Biochemist: The target is a phage head closure protein from Massilia: MMDEKVTFQTPSAGKDSAGQVVGGWTSLDPVWADARFPTGAEVVRGGLTVATKRASFRVRARADVDTTMRLLHNGEAYDIQAVLPDSKDRRFMFVVCESAK

The starting design is a 92-residue minibinder: GDEDYDYGFFSKEDLEAFAKFIEKYMAEPVKEIDKEELEKIVEEARRLIKEGAHPNFVMLDIVTLAKDLGVKLSTLELFQAVRELRKEKNNQ

Backbone model:
């Protein structure tokens, strides 16, 4: 069930040669998502803190999201690593994310 | 019949797209997975399946787990493991 609200953001003026965002981020309209925050590494490693926070979001399919963008969820920014189609329902897609912090 | 386990996770096009993602995402130097690591990954997949997670979410959670563990996981090994878990659930 899509009950998490997320906001995609695109670099306002692009990125410099080092990949750093110039001019901040421009927000798109918020959308609903189904979100998962994998905890398997903590379980397997006996509770050790994982350096990278990972999240996957299922949203309605759209062509204007790519890996130069980020996603805001509950005040946290995530870098987008991949956009993949939903294998069961082509009206949806998955956005694979890692912590921006 | 064959439809009983038709969790045909991907069409041909989806399989190719997901395989490219795995190749890129797992491109860092990693060690070959051993039996104990595979068993841990399979156990996590079992947990996710019992929760009723979307098949793509199960696949994504397992790929990220493998990456965090630093082990190489092929698309074929992942599909075989998930399929075996579905057989186990269906036999209960």
């Amino acid at each position: 069930m899509m009950d998490e609200k997320v906001t995609f953001q695109t670099p306002s003026a692009g990125k410099d040669s080092a990949g750093q965002v110039v001019g901040g981020w421009t927000s798109l309209d918020p959308v609903w998502a189904d979100a998962r925050f994998p905890t398997g590494a903590e379980v397997v490693r006996g509770g050790l803190t994982v350096a990278t926070k990972r999240a996957s979001f299922r949203v309605r399919a759209r062509a204007d999201v790519d890996t130069t963008m980020r996603l805001l969820h509950n005040g946290e920014a995530y870098d987008i690593q991949a956009v993949l189609p939903d294998s069961k329902d082509r009206r949806f897609m998955f956005v694979v994310c890692e912590s921006a912090k | 019949g064959d439809e009983d386990y038709d969790y045909g996770f991907f069409s041909k096009e989806d399989l190719e797209a997901f395989a490219k993602f795995i190749e890129k995402y797992m491109a860092e130097p990693v060690k070959e997975i051993d039996k104990e690591e595979l068993e841990k990954i399979v156990e996590e997949a079992r947990r996710l399946i019992k929760e009723g997670a979307h098949p793509n979410f199960v696949m994504l959670d397992i790929v990220t787990l493998a990456k965090d563990l630093g082990v190489k996981l092929s698309t074929l090994e992942l599909f075989q493991a998930v399929r075996e878990l579905r057989k186990e659930k269906n036999n209960q």

Where does it sit?

Structural biologist: Its first and third helices lie across the target's strands, where Leu84, Phe94 and Val96 form a nonpolar patch bordered by Arg36, Arg54 and Arg58. Binder loops meet the target loop carrying Asp86, Ser87 and Lys88. All structures and binding outcomes here are computed predictions, not measurements.

Biochemist: Take the best design so far as the incumbent. What does Lys40→Arg/Thr64→Val/Lys67→Phe do to the starting binder?

Structural biologist: It ranks far lower. Lys40 in helix 2 originally touches target Val44, while Thr64 and Lys67 in helix 3 meet target Arg54. The mutant cannot be placed reliably, so no single edit can be blamed.

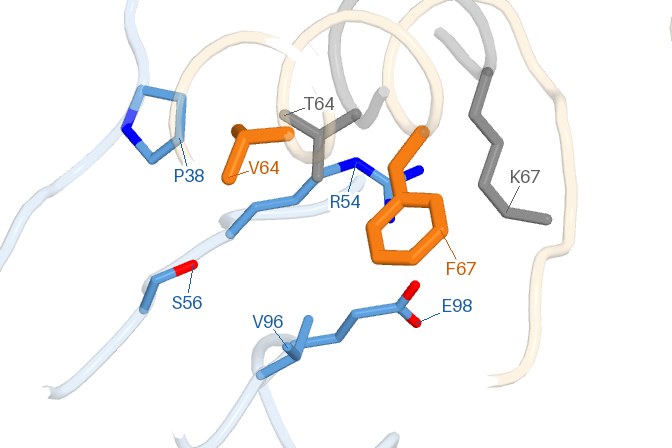
Thr64→Val/Lys67→Phe overlaid on the earlier pose, with old side chains gray, new ones orange, and target residues, including Arg54 and Val96, blue. Dashes in these pictures mark polar contacts in a single prediction; only those that persist from model to model count as bonds in the text.

Biochemist: And Gly8→Ala, in the opening loop?

Structural biologist: That is predicted to bind far worse. Gly8 has no stable target contact, and the mutant's placement is uncertain. The loop may need glycine's backbone freedom, but contacts offer no explanation.

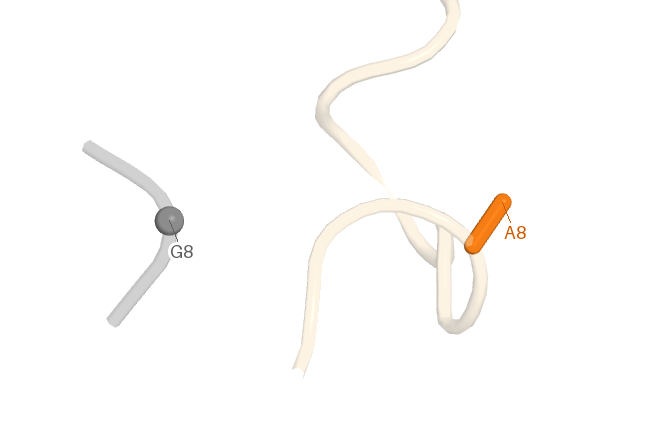
Gly8→Ala overlaid on the earlier pose, with no target residue close enough to draw.

Biochemist: What about Leu69→Glu in helix 3?

Structural biologist: It is expected to reduce affinity sharply. Leu69 rests against target Val44, and with glutamate no dependable binding arrangement emerges. A charge probably suits that nonpolar neighbor poorly.

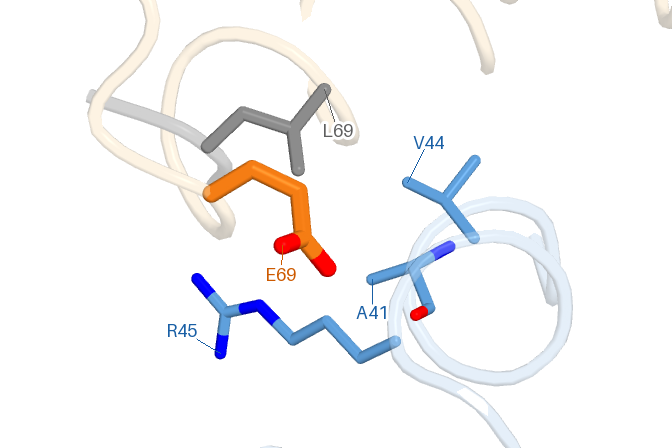
Leu69→Glu overlaid on the earlier pose, beside target Ala41, Val44 and Arg45.

Biochemist: How does Thr64→Phe fare?

Structural biologist: It ranks higher and becomes the incumbent. Threonine reaches only target Arg54, whereas phenylalanine also covers target Pro38, Ala55, Ser56 and Val96. The broad ring apparently fills space that threonine leaves open.

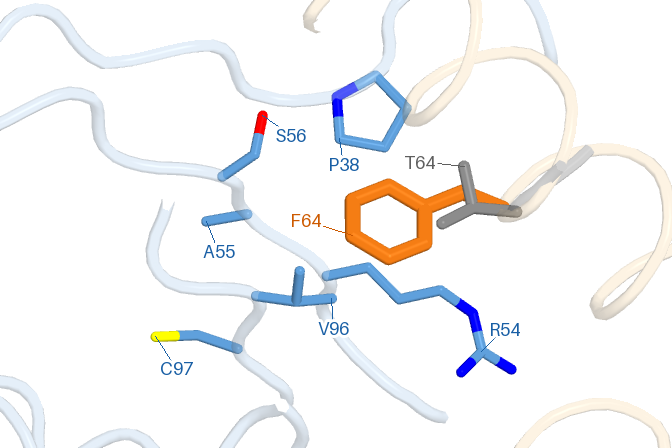
Thr64→Phe among target Pro38, Arg54, Ala55, Ser56 and Val96.

Biochemist: From there, Asp14→Ser/Phe64→Tyr/Lys67→Met?

Structural biologist: This mutant comes out behind in the prediction. In helix 1, position 14 trades a salt bridge with target Arg90 for a hydrogen bond to the backbone of target Pro85. Tyr64 bonds to the backbone of target Cys97 but loses target Ala55 and Ser56, and Met67 only grazes target Arg54. The new bonds seem not to repay the losses.

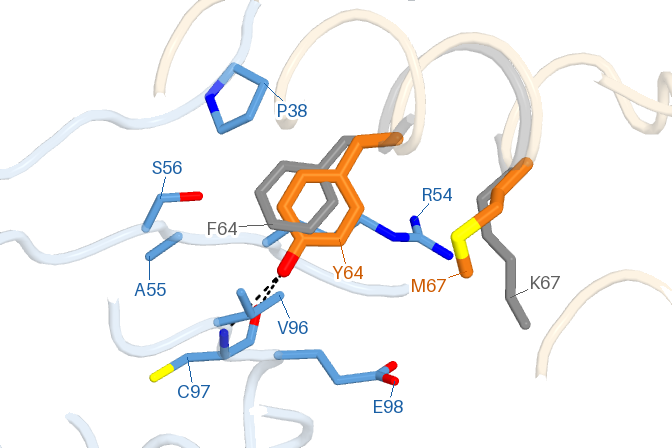
Phe64→Tyr/Lys67→Met near target Pro38, Arg54, Val96 and Cys97.

Biochemist: Suppose the only edit is Lys67→Gln.

Structural biologist: Then it ranks worse. Glutamine hydrogen-bonds to target Arg54, where lysine simply leans on it. Meanwhile, binder Tyr25 loses its own bond to that arginine and its packing against target Glu98, so the two side chains may compete.

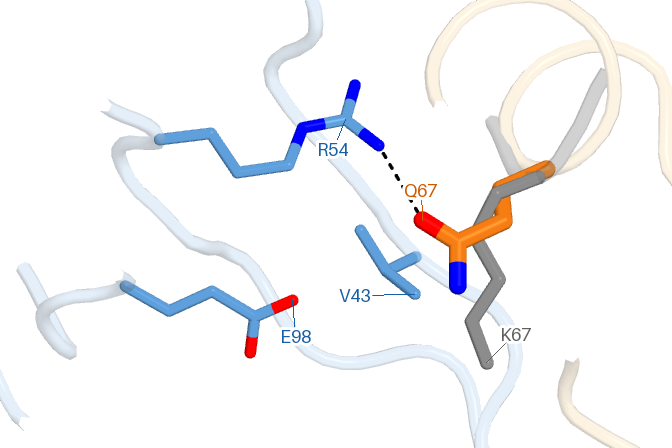
Lys67→Gln near target Val43, Arg54 and Glu98, with the old binder overlaid on the new pose.

Biochemist: And Phe18→Tyr, in helix 1?

Structural biologist: That is expected to enhance affinity, and it is carried forward. The ring stays against target Leu84 and now also touches target Pro85, hydrogen-bonding to its backbone. The hydroxyl plausibly adds a polar contact without sacrificing the nonpolar one.

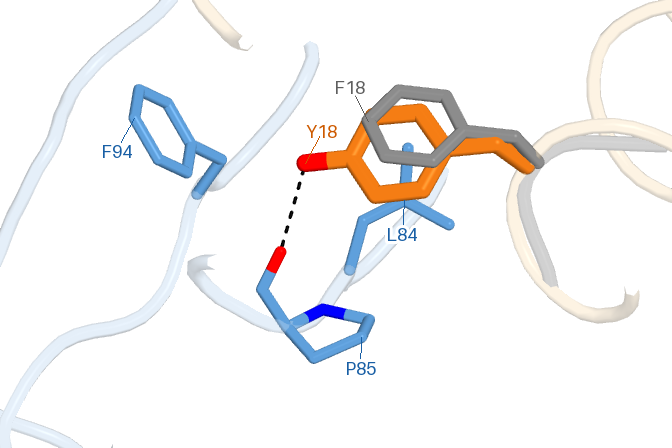
Phe18→Tyr beside target Leu84, Pro85 and Phe94.

Biochemist: What happens with His54→Asp/Asn56→Met/Phe64→Met?

Structural biologist: The mutant ranks lower. In the loop before helix 3, Asp54 forms a salt bridge with target Arg58 but gives up histidine's contacts with target Asp86, Lys88 and Phe94. Met56 loses asparagine's hydrogen bonds to target Ser87. Met64 keeps the ring's partners, so the cost may lie at the target loop, though the edits aren't separated.

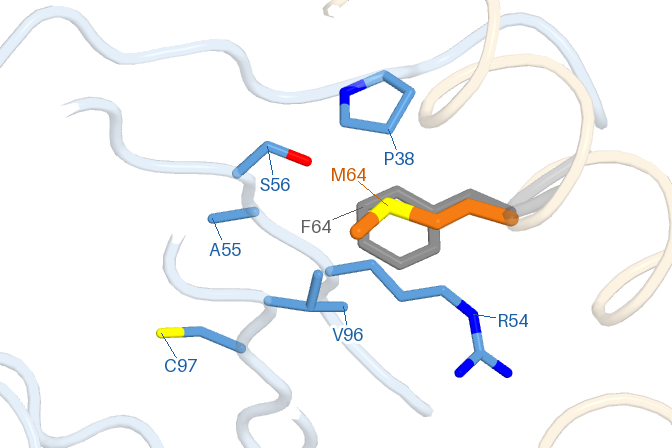
Phe64→Met among target Pro38, Arg54, Ser56 and Val96.

Biochemist: Glu28→His, in the loop after helix 1?

Structural biologist: The ranking is essentially unchanged, and the incumbent stays. Neither side chain engages the target consistently.

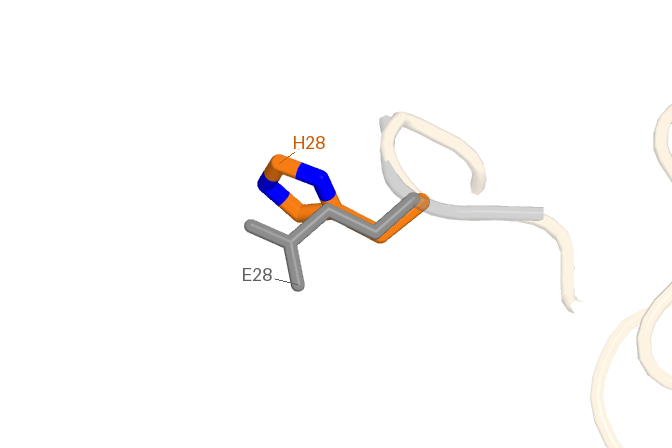
Glu28→His, with no target residue close enough to draw.

Biochemist: How about Phe9→Leu/His54→Phe/Leu60→Met?

Structural biologist: It falls far behind in the prediction. Leu9 gains contact with target Lys88, but Phe54 loses that residue and the hydrogen bond to target Asp86. In helix 3, Met60 exchanges target Ser56 and Phe94 for Leu84. Both His54 replacements lose the same bond, which suggests that the polar ring matters, although neither comes alone.

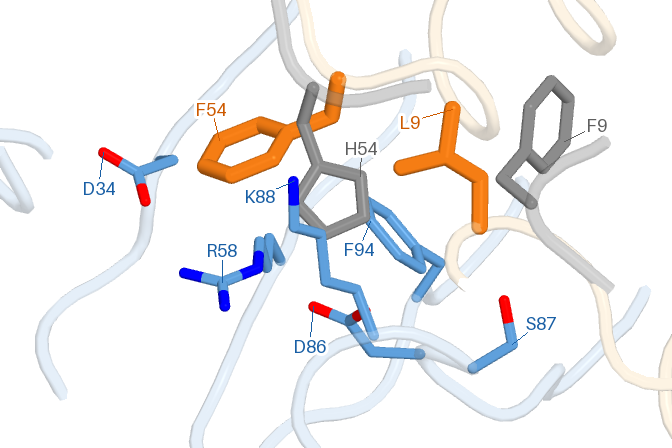
His54→Phe/Phe9→Leu near target Arg58, Asp86, Lys88 and Phe94.

Biochemist: And Leu60→Ile?

Structural biologist: It ranks about level and isn't adopted. Isoleucine keeps target Ser56, Phe94 and Val96 and adds Leu84, but binder Tyr18 lets go of target Pro85. The gain and loss may cancel.

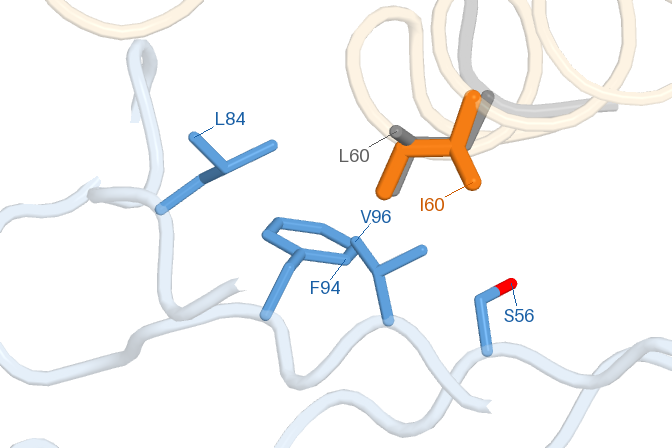
Leu60→Ile among target Ser56, Leu84, Phe94 and Val96.

Biochemist: What of Ala53→Ile/Leu60→Ile/Asp68→Ser?

Structural biologist: This mutant is predicted to bind better and takes over as incumbent. Loop residue Ile53 lies against target Arg36, which alanine scarcely reaches, and Ile60 again adds target Leu84. In helix 3, Ser68 hydrogen-bonds to target Arg54, replacing aspartate's salt bridge. Since Ile60 alone is neutral, the benefit probably involves one or both of its companions.

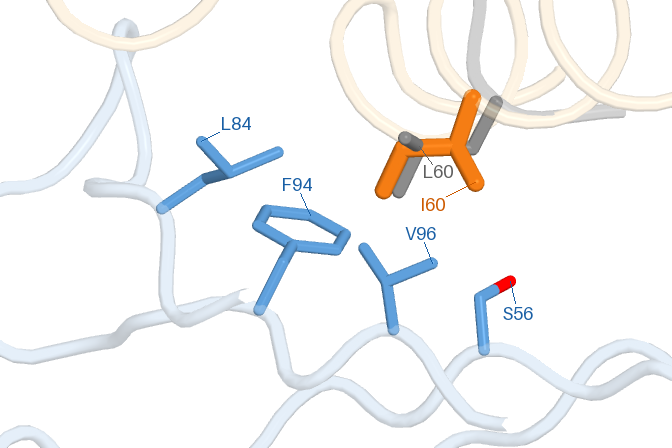
Leu60→Ile in this mutant, with target Ser56, Leu84, Phe94 and Val96.

Biochemist: On that background, Phe9→Pro/Asn56→Ser/Leu73→Ile?

Structural biologist: It ranks worse. Phe9 now rests on target Lys88, which proline merely brushes. Ser56 keeps the hydrogen bonds to target Ser87 but loses asparagine's packing there. Loop position 73 makes no lasting contact either way.

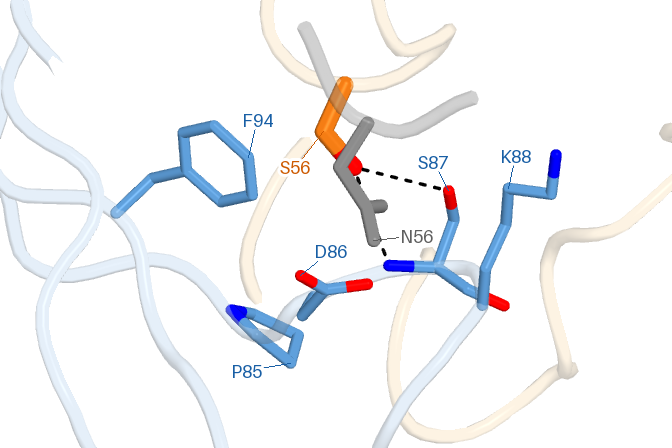
Asn56→Ser near target Ser87, Lys88 and Phe94.

Biochemist: What does Asn56→Ser do by itself?

Structural biologist: It is expected to reduce affinity. Its hydrogen bonds survive, yet both it and binder Asp14 lose close packing with target Ser87, and Asp14 loses a hydrogen bond there too. Asparagine's extra length seems to seat this loop more snugly.

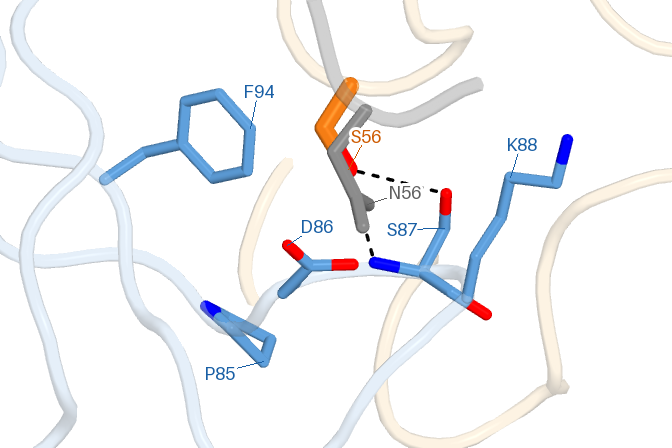
Asn56→Ser beside target Pro85, Ser87 and Phe94.

Biochemist: And Met26→Leu/Asp34→Asn/Asn56→Ser?

Structural biologist: That also ranks below the incumbent. Binder positions 26, in helix 1, and 34, in a loop, have no persistent target contact before or after. The same contacts with target Ser87 disappear, making Ser56 the likely cause.

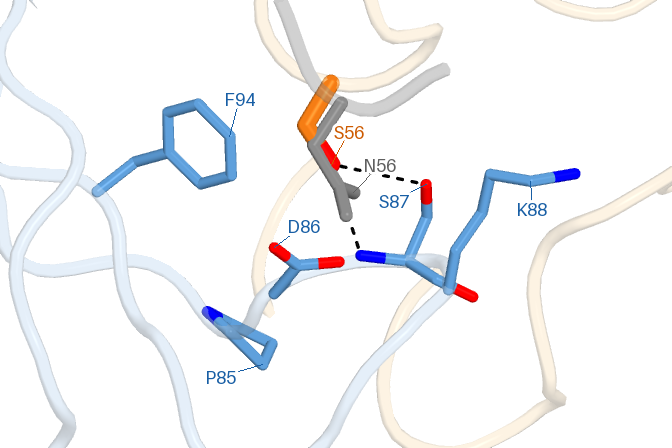
Asn56→Ser with target Asp86, Ser87 and Phe94.

Biochemist: How does Phe64→Glu compare?

Structural biologist: Predicted binding is far worse. Glutamate retains only target Arg54, abandoning Pro38, Ala55 and Val96, and binder Ser68 loses its bond to that arginine. No salt bridge appears despite the opposite charges, so this spot seems to need nonpolar bulk.

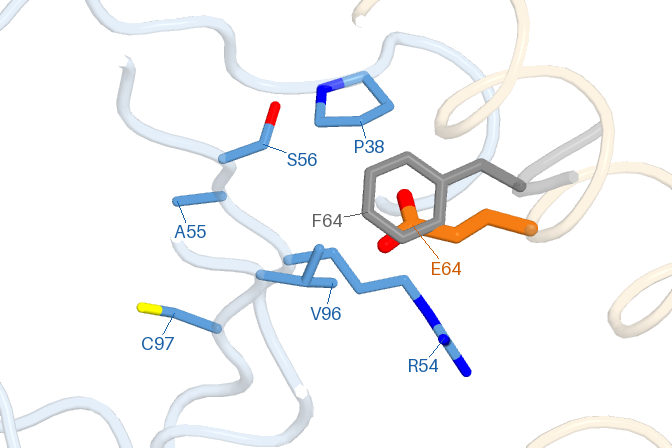
Phe64→Glu among target Pro38, Arg54, Ala55 and Val96.

Biochemist: And Phe9→Pro alone?

Structural biologist: It comes out behind in the prediction. The ring's contact with target Lys88 vanishes, leaving only a glancing touch on target Ser87. Proline may also constrain the binder loop unfavorably.

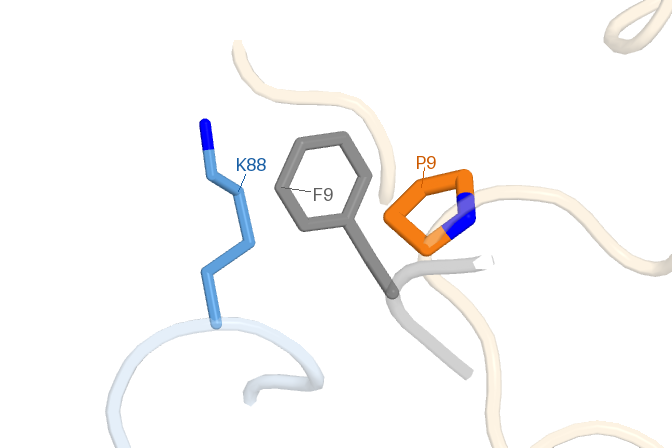
Phe9→Pro beside target Lys88.

Biochemist: Which design is best overall?

Structural biologist: The one carrying Phe18→Tyr/Ala53→Ile/Leu60→Ile/Thr64→Phe/Asp68→Ser. It ranks far higher than the start, with a confidently predicted interface: GDEDYDYGFFSKEDLEAYAKFIEKYMAEPVKEIDKEELEKIVEEARRLIKEGIHPNFVMIDIVFLAKSLGVKLSTLELFQAVRELRKEKNNQ

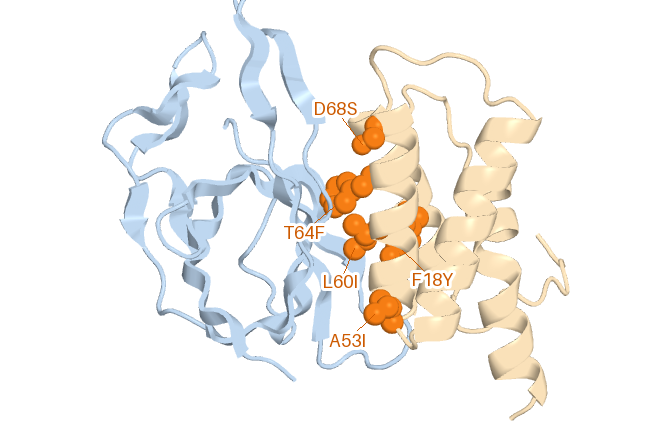
The whole final complex, with the target pale blue, the binder pale orange, and side chains that differ from the start as orange spheres.

Biochemist: So what does this target want from a binder?

Structural biologist: The predictions favor nonpolar coverage of its strands. Binder Phe64 is the clearest case, spanning target Pro38, Arg54, Ala55 and Val96. Binder Ile60 and the unedited Phe21 and Phe57 cover the adjoining surface. Tyrosine is preferred to phenylalanine at binder position 18, although its added hydrogen bond does not persist in the final design.

Around that core, the models favor well-fitted polar groups: binder His54 at target Asp86, Asn56 at target Ser87, Asp14 at target Arg90, Asp61 at target Arg36, and Tyr25 at target Arg54 and Glu98. Binder Ile53 and Ser68 are supported only as part of a combination.

They also favor keeping the binder's Gly8, Phe9, Lys67 and Leu69. They disfavor shortening Asn56 to serine, and they strongly disfavor glutamate at binder positions 64 or 69, however inviting the target's arginines look.